# Nanobody Mutations at a Loop-Rich Site on an Algoriphagus Lipoprotein

The target is a lipoprotein from the bacterium Algoriphagus, and the sequence here may be only one domain of it.

Target sequence: MKINYLVAFATMLVFSFSCQEKENPIQACGVENPVANLTWLNERVEELESTEFGRNYSYISEVLYQGQTLFMEGNCCPNCNSVFTYYDCQGNLFEDEIASTEVTENKLIWKSESSLCTVGE

The binder is a nanobody, a single antibody domain that makes most of its contacts through three loops: CDR1, CDR2 and CDR3.

Starting nanobody: QVQLQESGGGLVQAGGSLRLSCAGSGRWSSVENVAWFRQAPGKEREFVSSIQLGFGVTVYRDSVKGRFTIARDNAANAVYLQMNSLKPEDTAVYYCAAQVAFESDFYWGQGTQVTVSS

Folding the sequences together gives this model.
């Protein structure tokens, strides 16, 4: 009459299976690879790729501002003033002034293959 | 106001190395970008490299890529340009320049001379 406890123990070991969930990187704006998967950003990148200035000098980074993901468009143009343009996840210009010390987690997400810039690292 | 002071220039043989320093003071917390420019006699000033102070994103002129490395030291309010494999064509006055948030103009240092002899 005590052999049934051994069968019950085997059943309880099956219940101890933990699903091993892989923790994947969190997507920006609810998507992975935003350049491919945010339509407005894909279109902006295509616009930049269509010009010599965009191919040579423009780049886009993902940044965090007060817990909010923004996309920062900059350039490495040798004779241009450096002006950063910020977009929200919906592609709206973020018109409030943002100091660079207020953004974190700057991650390059696009520059042209033919870019004259070296960005990051 | 932001004030910048360059140092570390000098005379070096081709193939040698120098490290330039740009020490910042004043409204440093408002600086978004620090860049190195250079100007040889009779030539226009040209961009060399920059670093964004918020996250350390760096940019290089193609002709110095692989030879020059820009870095920041947040504790020292400073930016450095490590220049390796120097060539006579790198001879110039090197300036650091800072771009403050919401301003279009650079604040400039006084420059430091780099001379590379063949």
């Amino acid at each position: 009459m005590k052999i049934n406890y051994l069968v019950a123990f085997a059943t309880m070991l099956v219940f101890s299976f933990s699903c091993q969930e892989k923790e994947n990187p969190i997507q920006a704006c609810g998507v992975e690879n935003p350049v491919a998967n945010l339509t407005w950003l894909n279109e902006r990148v295509e616009e930049l790729e269509s010009t010599e200035f965009g191919r040579n000098y423009s780049y886009i980074s993902e940044v965090l501002y007060q817990g909010q993901t923004l996309f920062m468009e900059g350039n490495c143009c040798p004779n241009c003033n450096s002006v950063f343009t910020y977009y929200d996840c919906q592609g709206n210009l973020f018109e409030d002034e943002i100091a660079s010390t207020e953004v974190t987690e700057n991650k390059l997400i696009w520059k042209s293959e033919s870019s004259l810039c070296t960005v990051g690292e | 106001q932001v004030q910048l002071q360059e140092s570390g220039g000098g005379l070096v043989q081709a193939g040698g190395s120098l490290r330039l320093s740009c020490a910042g003071s004043g409204r440093w917390s408002s600086v978004e970008n620090v860049a190195w420019f250079r100007q040889a006699p009779g030539k226009e000033r040209e961009f060399v490299s920059s670093i964004q102070l918020g996250f350390g994103v760096t940019v290089y002129r193609d002709s110095v890529k692989g030879r020059f490395t820009i870095a920041r030291d947040n504790a020292a309010n400073a930016v450095y340009l490590q220049m390796n494999s120097l060539k006579p064509e790198d001879t110039a006055v090197y300036y650091c320049a800072a771009q403050v948030a919401f301003e279009s103009d650079f604040y400039w240092g006084q420059g430091t001379q780099v001379t590379v002899s063949s």

Residue numbers run sequentially along each chain. The structures are models, and every verdict on binding comes from computed interface scores, not laboratory measurement.

The site on the target is built largely from loops. In the starting model, CDR1 of the nanobody met target residues S82, F84 and A99 to T101. Its E32 packed against F84 and A99, and its side chain hydrogen-bonded to the backbone of S100. CDR2 lay across Y59, C76, N106 and V119, while CDR3 reached S82 and the stretch E97 to A99. The surface was therefore mixed, with greasy patches beside polar groups and exposed backbone.

Each variant below is compared with the working design, meaning the best design up to that point. A mutation is carried forward only if its variant ranks higher.

## F55→Y/T58→N

Both mutations fell in CDR2. F55 of the binder packed on target N106, while T58 only grazed T118. The variant ranked far lower than the starting nanobody, which remained the working design. The model placed neither new side chain reliably, so its contacts offer no explanation. Because the two changes came together, the drop cannot be assigned to either one.

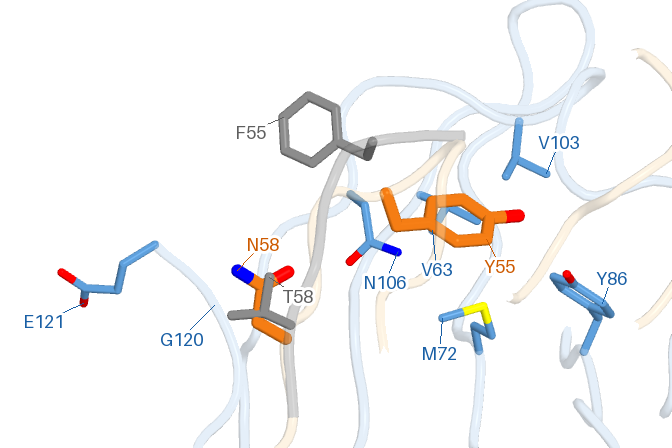
Binder mutations F55→Y and T58→N, with old side chains in gray, new ones in orange and target residues including M72, N106 and G120 in blue. Throughout, dashed lines are the polar contacts of just the one model drawn; the description keeps to bonds found in a majority of the models.

## T58→I

Here T58, the CDR2 residue that lightly touched target T118, was changed alone. Isoleucine is similarly branched but has no hydroxyl group. Predicted binding was far weaker, and T58 stayed. No trustworthy position emerged for I58. One plausible reason is that a purely greasy side chain suited this partly polar spot poorly.

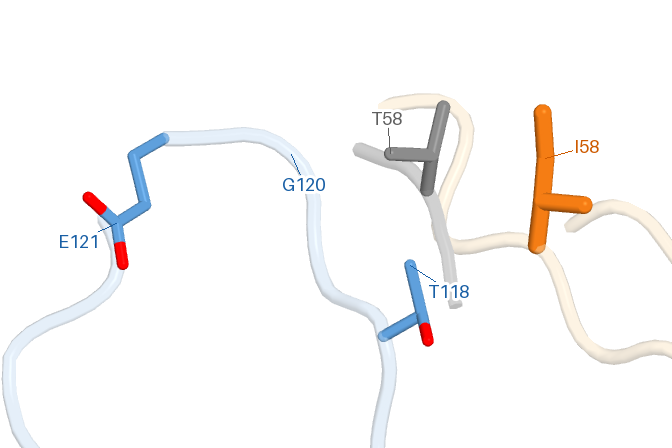
Binder mutation T58→I near target residues T118, G120 and E121.

## T58→E

The same binder position next received glutamate, which is longer than threonine and negatively charged. T58 still had only its slight contact with target T118 to lose. The result was again a far lower rank, so the working design did not change. The new side chain could not be placed with confidence. Its added size and charge may both have been unwelcome, though the model does not show how.

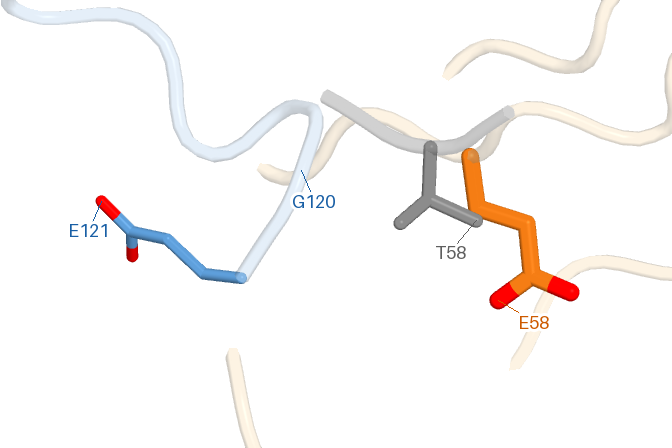
Binder mutation T58→E near target residues G120 and E121.

## N33→D

N33 sits in CDR1, where its side chain hydrogen-bonded to target S82. Aspartate is almost the same size but carries a negative charge. Predicted binding was weaker, and N33 was kept. The model gave no dependable view of D33. The likely difficulty was the charge, since it placed a second acid directly beside the binder's own E32.

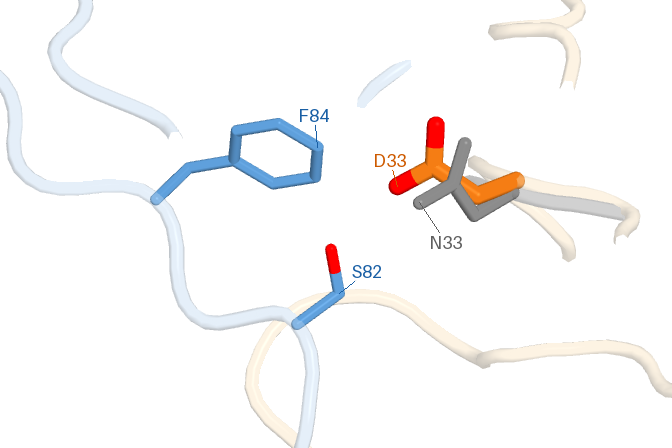
Binder mutation N33→D near target residues S82 and F84.

## F55→Y/F106→N

This variant paired the CDR2 change F55→Y with a CDR3 change, F106→N. F55 packed on target N106, and F106 made only a marginal contact with C80. The variant ranked far lower, leaving the working design as it was. Neither replacement settled into a pose that could be trusted. The contacts therefore do not explain the loss, and the pairing hides each mutation's share.

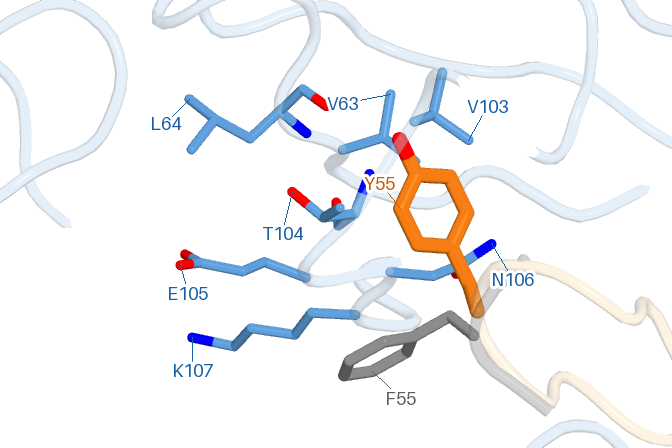
Binder mutation F55→Y near target residues V103, N106 and K107.

## F102→N

F102, in CDR3, packed its aromatic ring on target residues E97, I98 and A99. Asparagine is smaller and polar. Predicted binding was weaker, so F102 remained. N102 had no reliable placement, but a sensible inference is that it could not replace the greasy surface the ring had offered to I98 and A99.

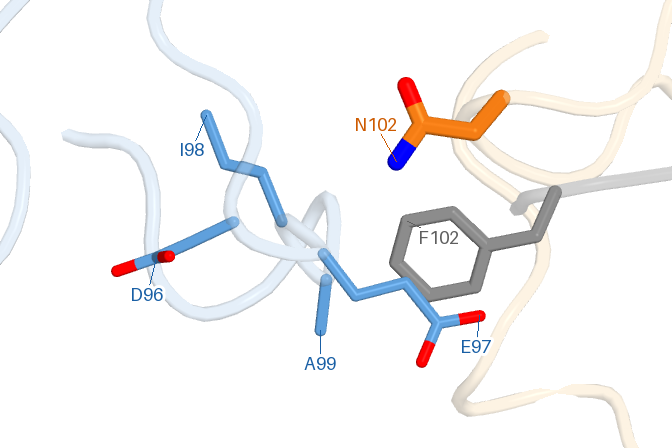
Binder mutation F102→N near target residues E97, I98 and A99.

## G56→R/V57→I

These neighbors lie in CDR2. G56 had no steady contact with the target, while V57 packed on V119. Predicted binding was stronger, and both mutations were carried into the working design.

R56 formed a backbone-to-backbone hydrogen bond with target G120. Its side chain also packed on E121 and hydrogen-bonded to that residue's backbone. I57 packed on Y59 and C117. Elsewhere, F55 gained packing on F84, and the T58 side chain gained a hydrogen bond to the backbone of T118. There were costs too: E32 lost its packing on A99, and N33 and Q99 each lost a hydrogen bond to S82. The added contacts around CDR2 probably outweighed these losses, but the pair does not reveal which mutation mattered more.

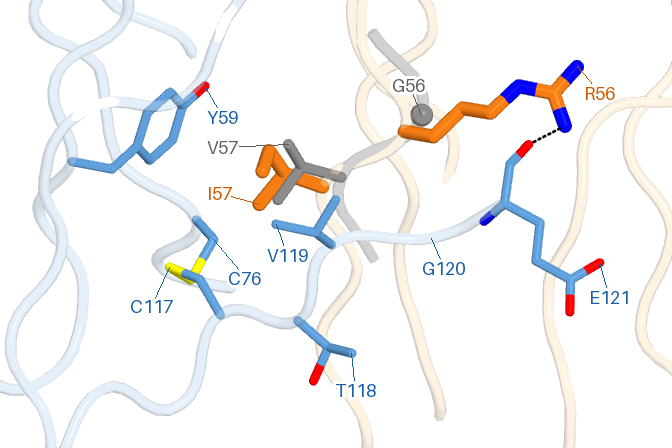
Binder mutations V57→I and G56→R near target residues Y59, C117, G120 and E121.

## I57→M

I57, new to the working design, packed on target Y59 and C117. Methionine is also hydrophobic, but its side chain is longer, unbranched and more flexible. The variant ranked far lower, and I57 stayed. M57 could not be positioned confidently. Since greasiness was largely preserved, the change in shape is the likelier problem.

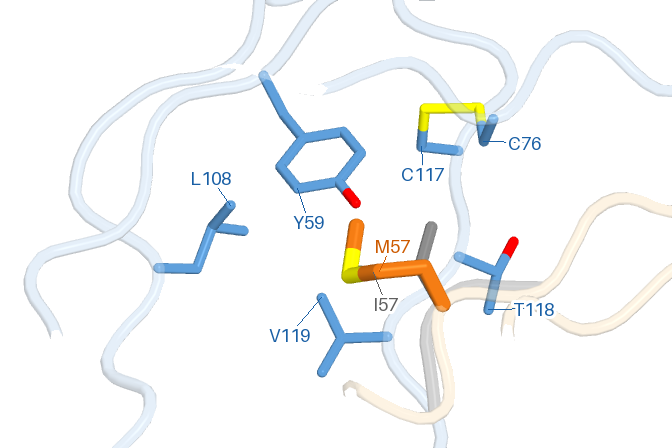
Binder mutation I57→M near target residues Y59, L108 and C117.

## F55→W/T58→Q

By now F55 packed on target M72, F84, S100 and N106. T58 hydrogen-bonded to T118 through its backbone, and its side chain also bonded to the T118 backbone. Changing both binder residues gave weaker predicted binding, so neither mutation was kept.

W55 still packed on M72, S100 and N106 and added Y59, but lost F84. Q58 kept only the backbone-to-backbone bond. R56 and Q99 also lost side-chain hydrogen bonds, to the backbones of E121 and C80 respectively. Fewer polar contacts may explain the decline, although the two mutations cannot be separated.

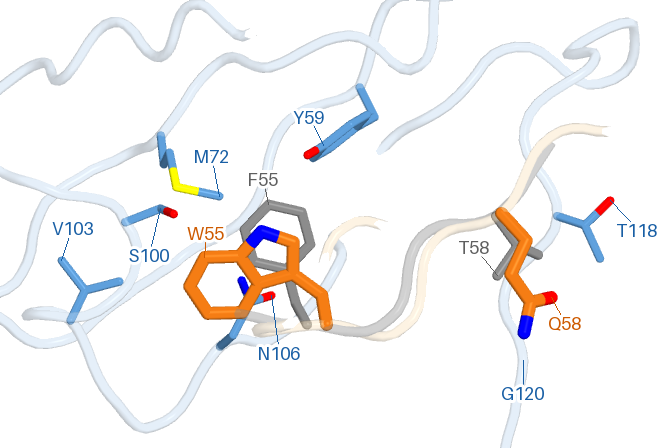
Binder mutations F55→W and T58→Q near target residues Y59, M72, N106 and T118.

## E32→Y/N33→Y

Two adjacent CDR1 residues became tyrosine. E32 packed on target F84 and S100, and its side chain hydrogen-bonded to the S100 backbone; N33 now merely brushed S82. The variant ranked far lower, and the original pair was retained. Neither tyrosine had a credible pose. The double change removed E32's negative charge and added two bulky rings, and nothing in the model tells those effects apart.

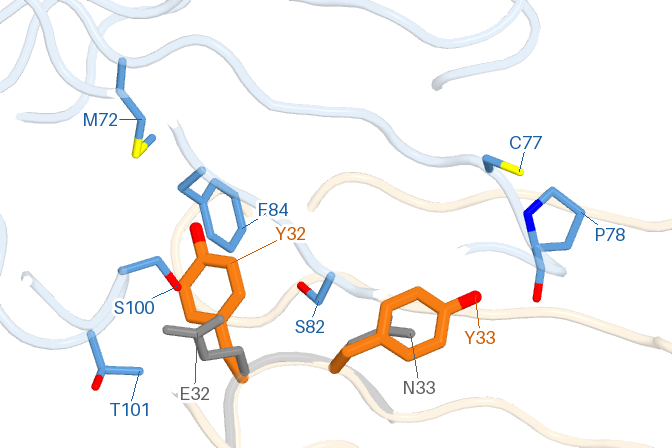
Binder mutations E32→Y and N33→Y near target residues S82, F84 and S100.

## Q52→F

Q52 did several jobs in CDR2. Its side chain hydrogen-bonded to target Y59 and to the backbone of N75, and it packed on Y59 and F84. With phenylalanine there, predicted binding was weaker, and Q52 stayed. F52 was not placed reliably. Phenylalanine's side chain cannot form ordinary hydrogen bonds, so losing those polar links is the probable cause.

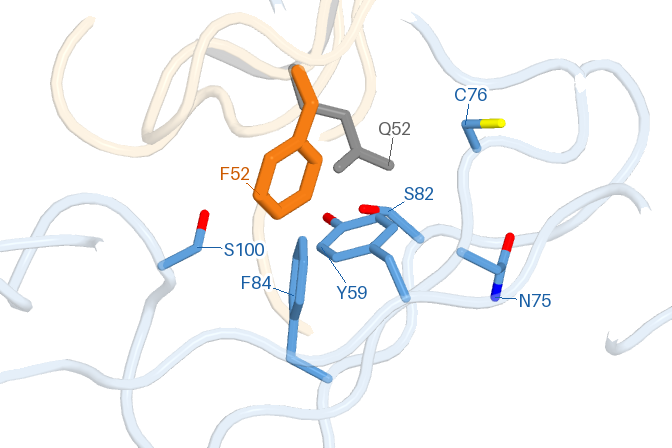
Binder mutation Q52→F near target residues Y59, N75 and F84.

## Q52→F/V59→K

The same Q52 mutation was then joined by another in CDR2, V59→K. V59 packed on target C76, while Q52 had the bonds and packing just described. The pair ranked far lower than the working design, which was left unchanged. Neither new residue could be read with confidence. Q52→F alone had brought a smaller drop, so the lysine seems to have added harm, perhaps because a charged side chain replaced a greasy one.

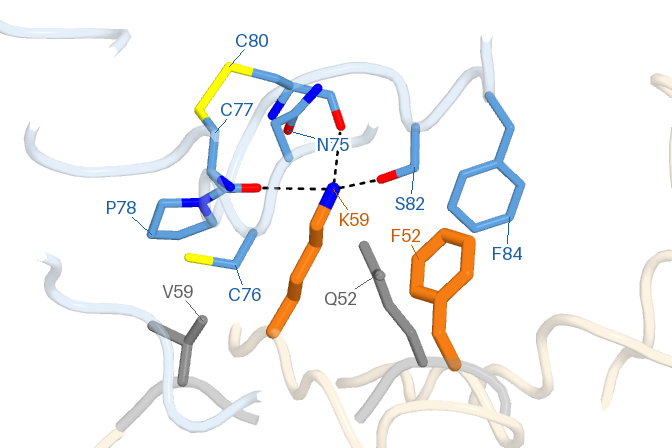
Binder mutations Q52→F and V59→K near target residues N75, C76, P78 and F84.

## R56→Y

R56 joined its backbone to that of target G120, while its side chain packed on E121 and hydrogen-bonded to the E121 backbone. Tyrosine exchanges the positive charge for an aromatic ring. Predicted binding was about the same, so R56 was retained. Y56 kept the backbone link and packed on both G120 and E121, but lost the side-chain bond. Its broad ring may have made up for that loss.

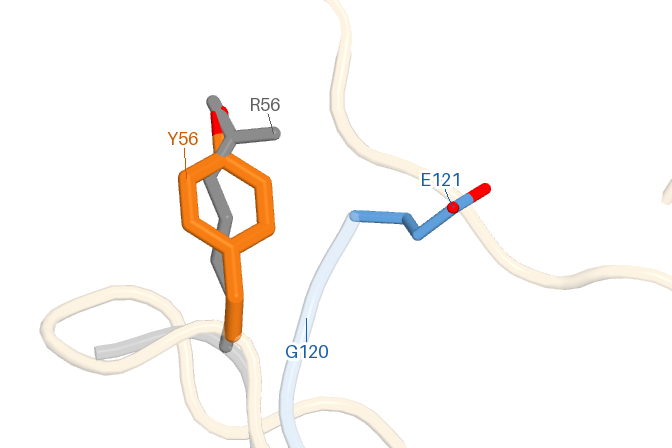
Binder mutation R56→Y near target residues G120 and E121.

## F55→N

F55 still packed on target M72, F84, S100 and N106. Asparagine removed the ring and put a small polar group in its place. The variant ranked far higher, and N55 entered the working design.

N55 hydrogen-bonded to Y59 and still packed on N106, while contact with M72, F84 and S100 disappeared. I57 gained packing on L108, and T58 gained hydrogen bonds to T118 from both its backbone and its side chain. A compact polar residue probably suited the polar groups of Y59 and N106 better than a large greasy ring, even with less surface covered.

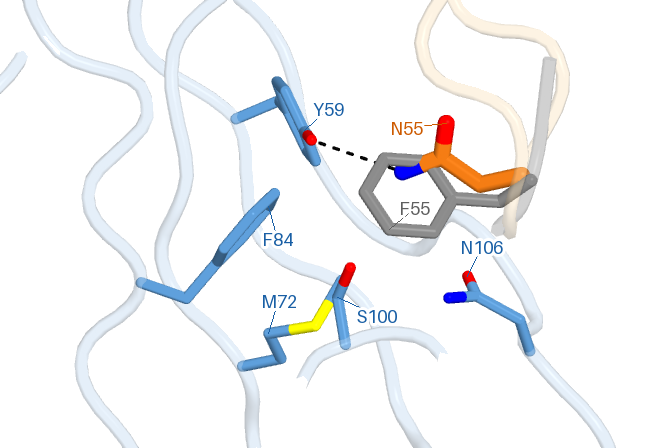
Binder mutation F55→N near target residues Y59, M72, F84 and N106.

## T58→S

T58 was now bonded to target T118 through both backbone and side chain. Serine keeps the hydroxyl but drops a methyl group. Predicted binding was stronger, and S58 was carried forward.

Only the backbone-to-backbone bond with T118 remained at this position. V59 gained packing on P78, while I57 lost its contact with L108. The shorter contact list does not readily explain the gain. Serine's smaller size may have eased the fit, but that is a tentative reading.

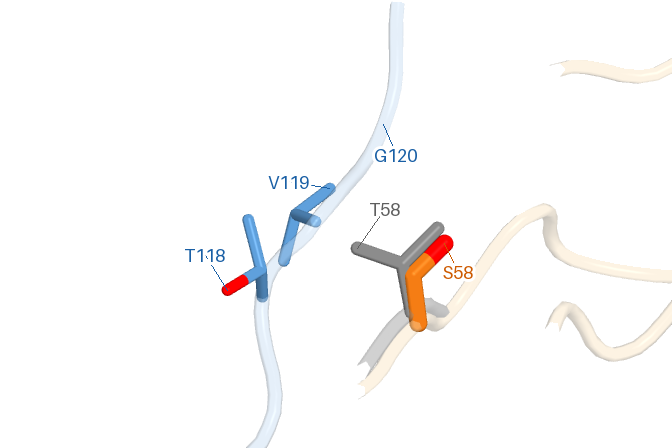
Binder mutation T58→S near target residues T118, V119 and G120.

## S58→I

Isoleucine returned to position 58, this time replacing a serine whose backbone bonded to that of target T118. The variant ranked far lower, and S58 stayed. I58 again lacked a dependable pose. As in the original CDR2, a larger and wholly greasy side chain appeared unsuited to this spot.

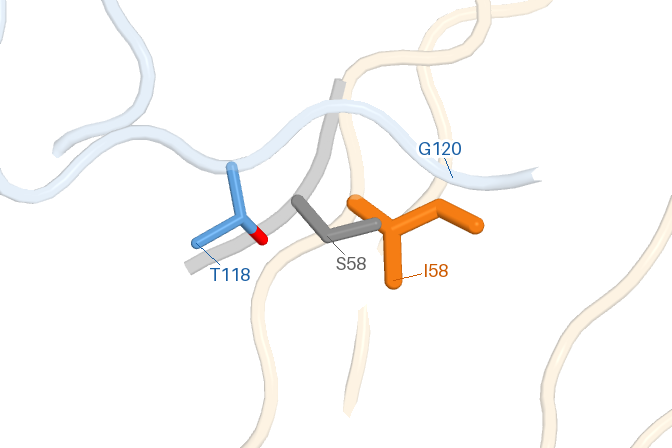
Binder mutation S58→I near target residues T118 and G120.

## N33→K/R56→G

One mutation was in CDR1 and the other in CDR2. N33 lightly touched target S82. R56 packed on G120 and E121, with its backbone bonded to that of G120. Predicted binding was far weaker, so both residues were kept. Neither replacement was resolved well enough to interpret. Glycine has no side chain to pack on E121, but the lysine may have contributed just as much to the fall.

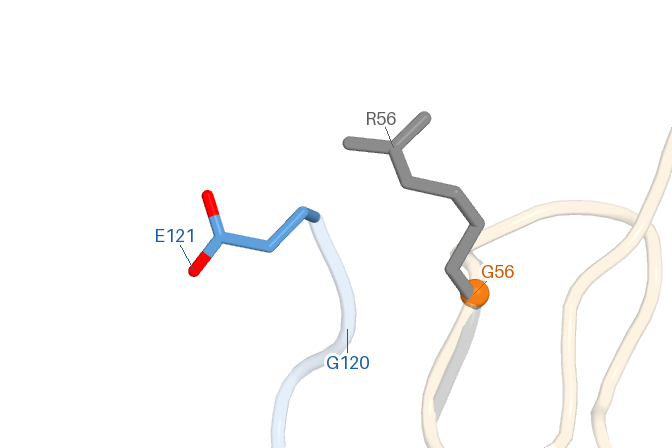
Binder mutation R56→G near target residues G120 and E121.

## S104→D

S104, in CDR3, sat at the margin of the interface and made slight contact with target N81. Aspartate introduced a negative charge there. The variant ranked level with the working design, and S104 was retained. D104 made the same faint contact, which fits a position with little influence on predicted binding.

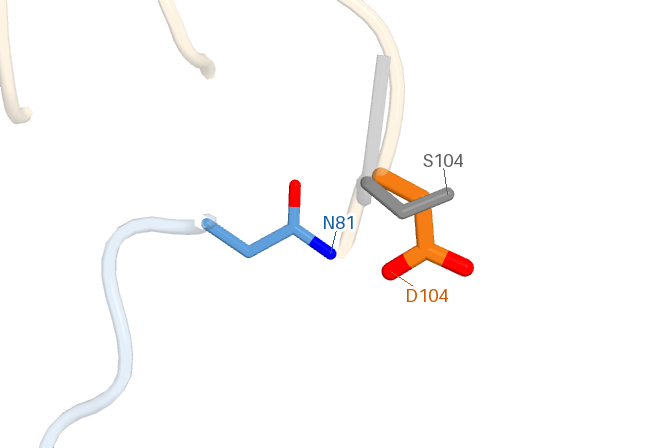
Binder mutation S104→D near target residue N81.

## E32→Q

E32 packed on target F84 and S100, and its side chain hydrogen-bonded to both the backbone and the side chain of S100. Glutamine is nearly the same size but uncharged. The variant ranked far lower, and E32 stayed.

Q32 kept the packing but lost both bonds to S100. V59 also lost P78, while I57 regained L108 and the S58 side chain bonded to the T118 backbone. Those gains evidently did not compensate. The negative charge probably strengthened the original hydrogen bonds.

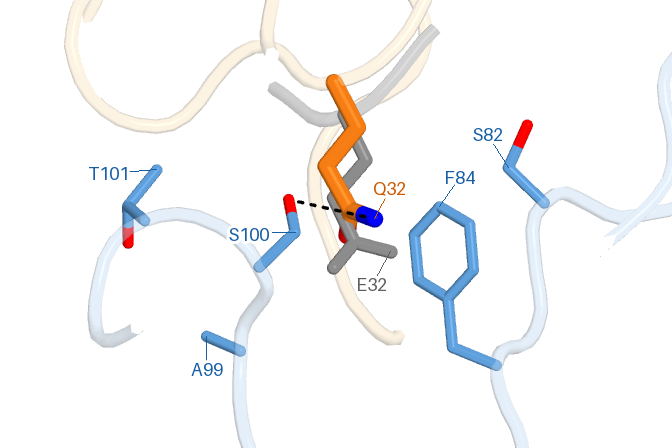
Binder mutation E32→Q near target residues F84, S100 and T101.

## The final design

The best design overall was the variant that introduced T58→S. Relative to the starting nanobody it carried F55→N/G56→R/V57→I/T58→S, four consecutive changes in CDR2, and its predicted binding was far stronger.

Final nanobody: QVQLQESGGGLVQAGGSLRLSCAGSGRWSSVENVAWFRQAPGKEREFVSSIQLGNRISVYRDSVKGRFTIARDNAANAVYLQMNSLKPEDTAVYYCAAQVAFESDFYWGQGTQVTVSS

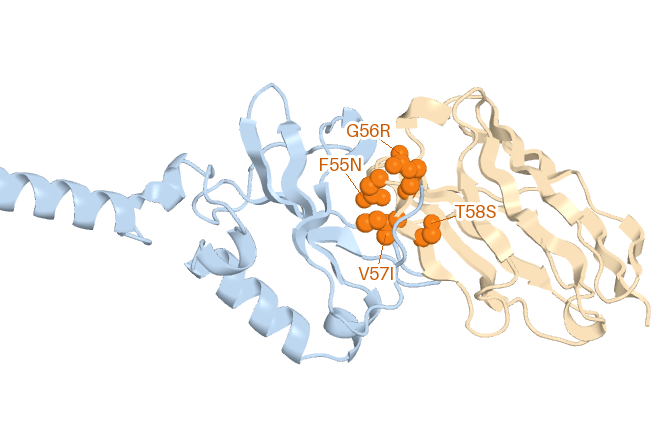
The whole final complex, with the target in pale blue, the nanobody in pale orange and the side chains that differ from the start as orange spheres.

## What this target wants from a binder

The predictions favored a polar, closely fitted CDR2 set between greasy and acidic anchors. At position 55, small, polar asparagine ranked far above phenylalanine, bonding to target Y59 and packing on N106. Tyrosine and tryptophan there fared poorly, but only alongside other mutations. Position 58 favored a small hydroxyl residue, serine over threonine, beside T118. Isoleucine failed there in two different backgrounds, and glutamate failed too.

Position 57 favored isoleucine over methionine against Y59 and C117; its advantage over valine was never isolated. Position 56 accepted arginine or tyrosine about equally beside G120 and E121. Q52 was best left able to hydrogen-bond to Y59 and the N75 backbone. V59 offered a greasy contact to C76, P78 and L116, and lysine there looked harmful, though it was tried only with Q52→F.

In CDR1, the predictions favored a negative charge at position 32, facing S100, and neutral asparagine rather than aspartate at 33. In CDR3, F102 supplied an aromatic surface for E97, I98 and A99 that asparagine did not replace. Position 104 tolerated a charge without gain. F47, Q99 and A101 also touched the target in the final model, but they were never mutated, so their importance remains open.

The broad lesson is to match each pocket's chemistry instead of simply adding bulk. Here the predictions favored keeping hydrogen bonds and useful charge, reserving greasy side chains for greasy patches, and avoiding oversized residues where a small polar one fits.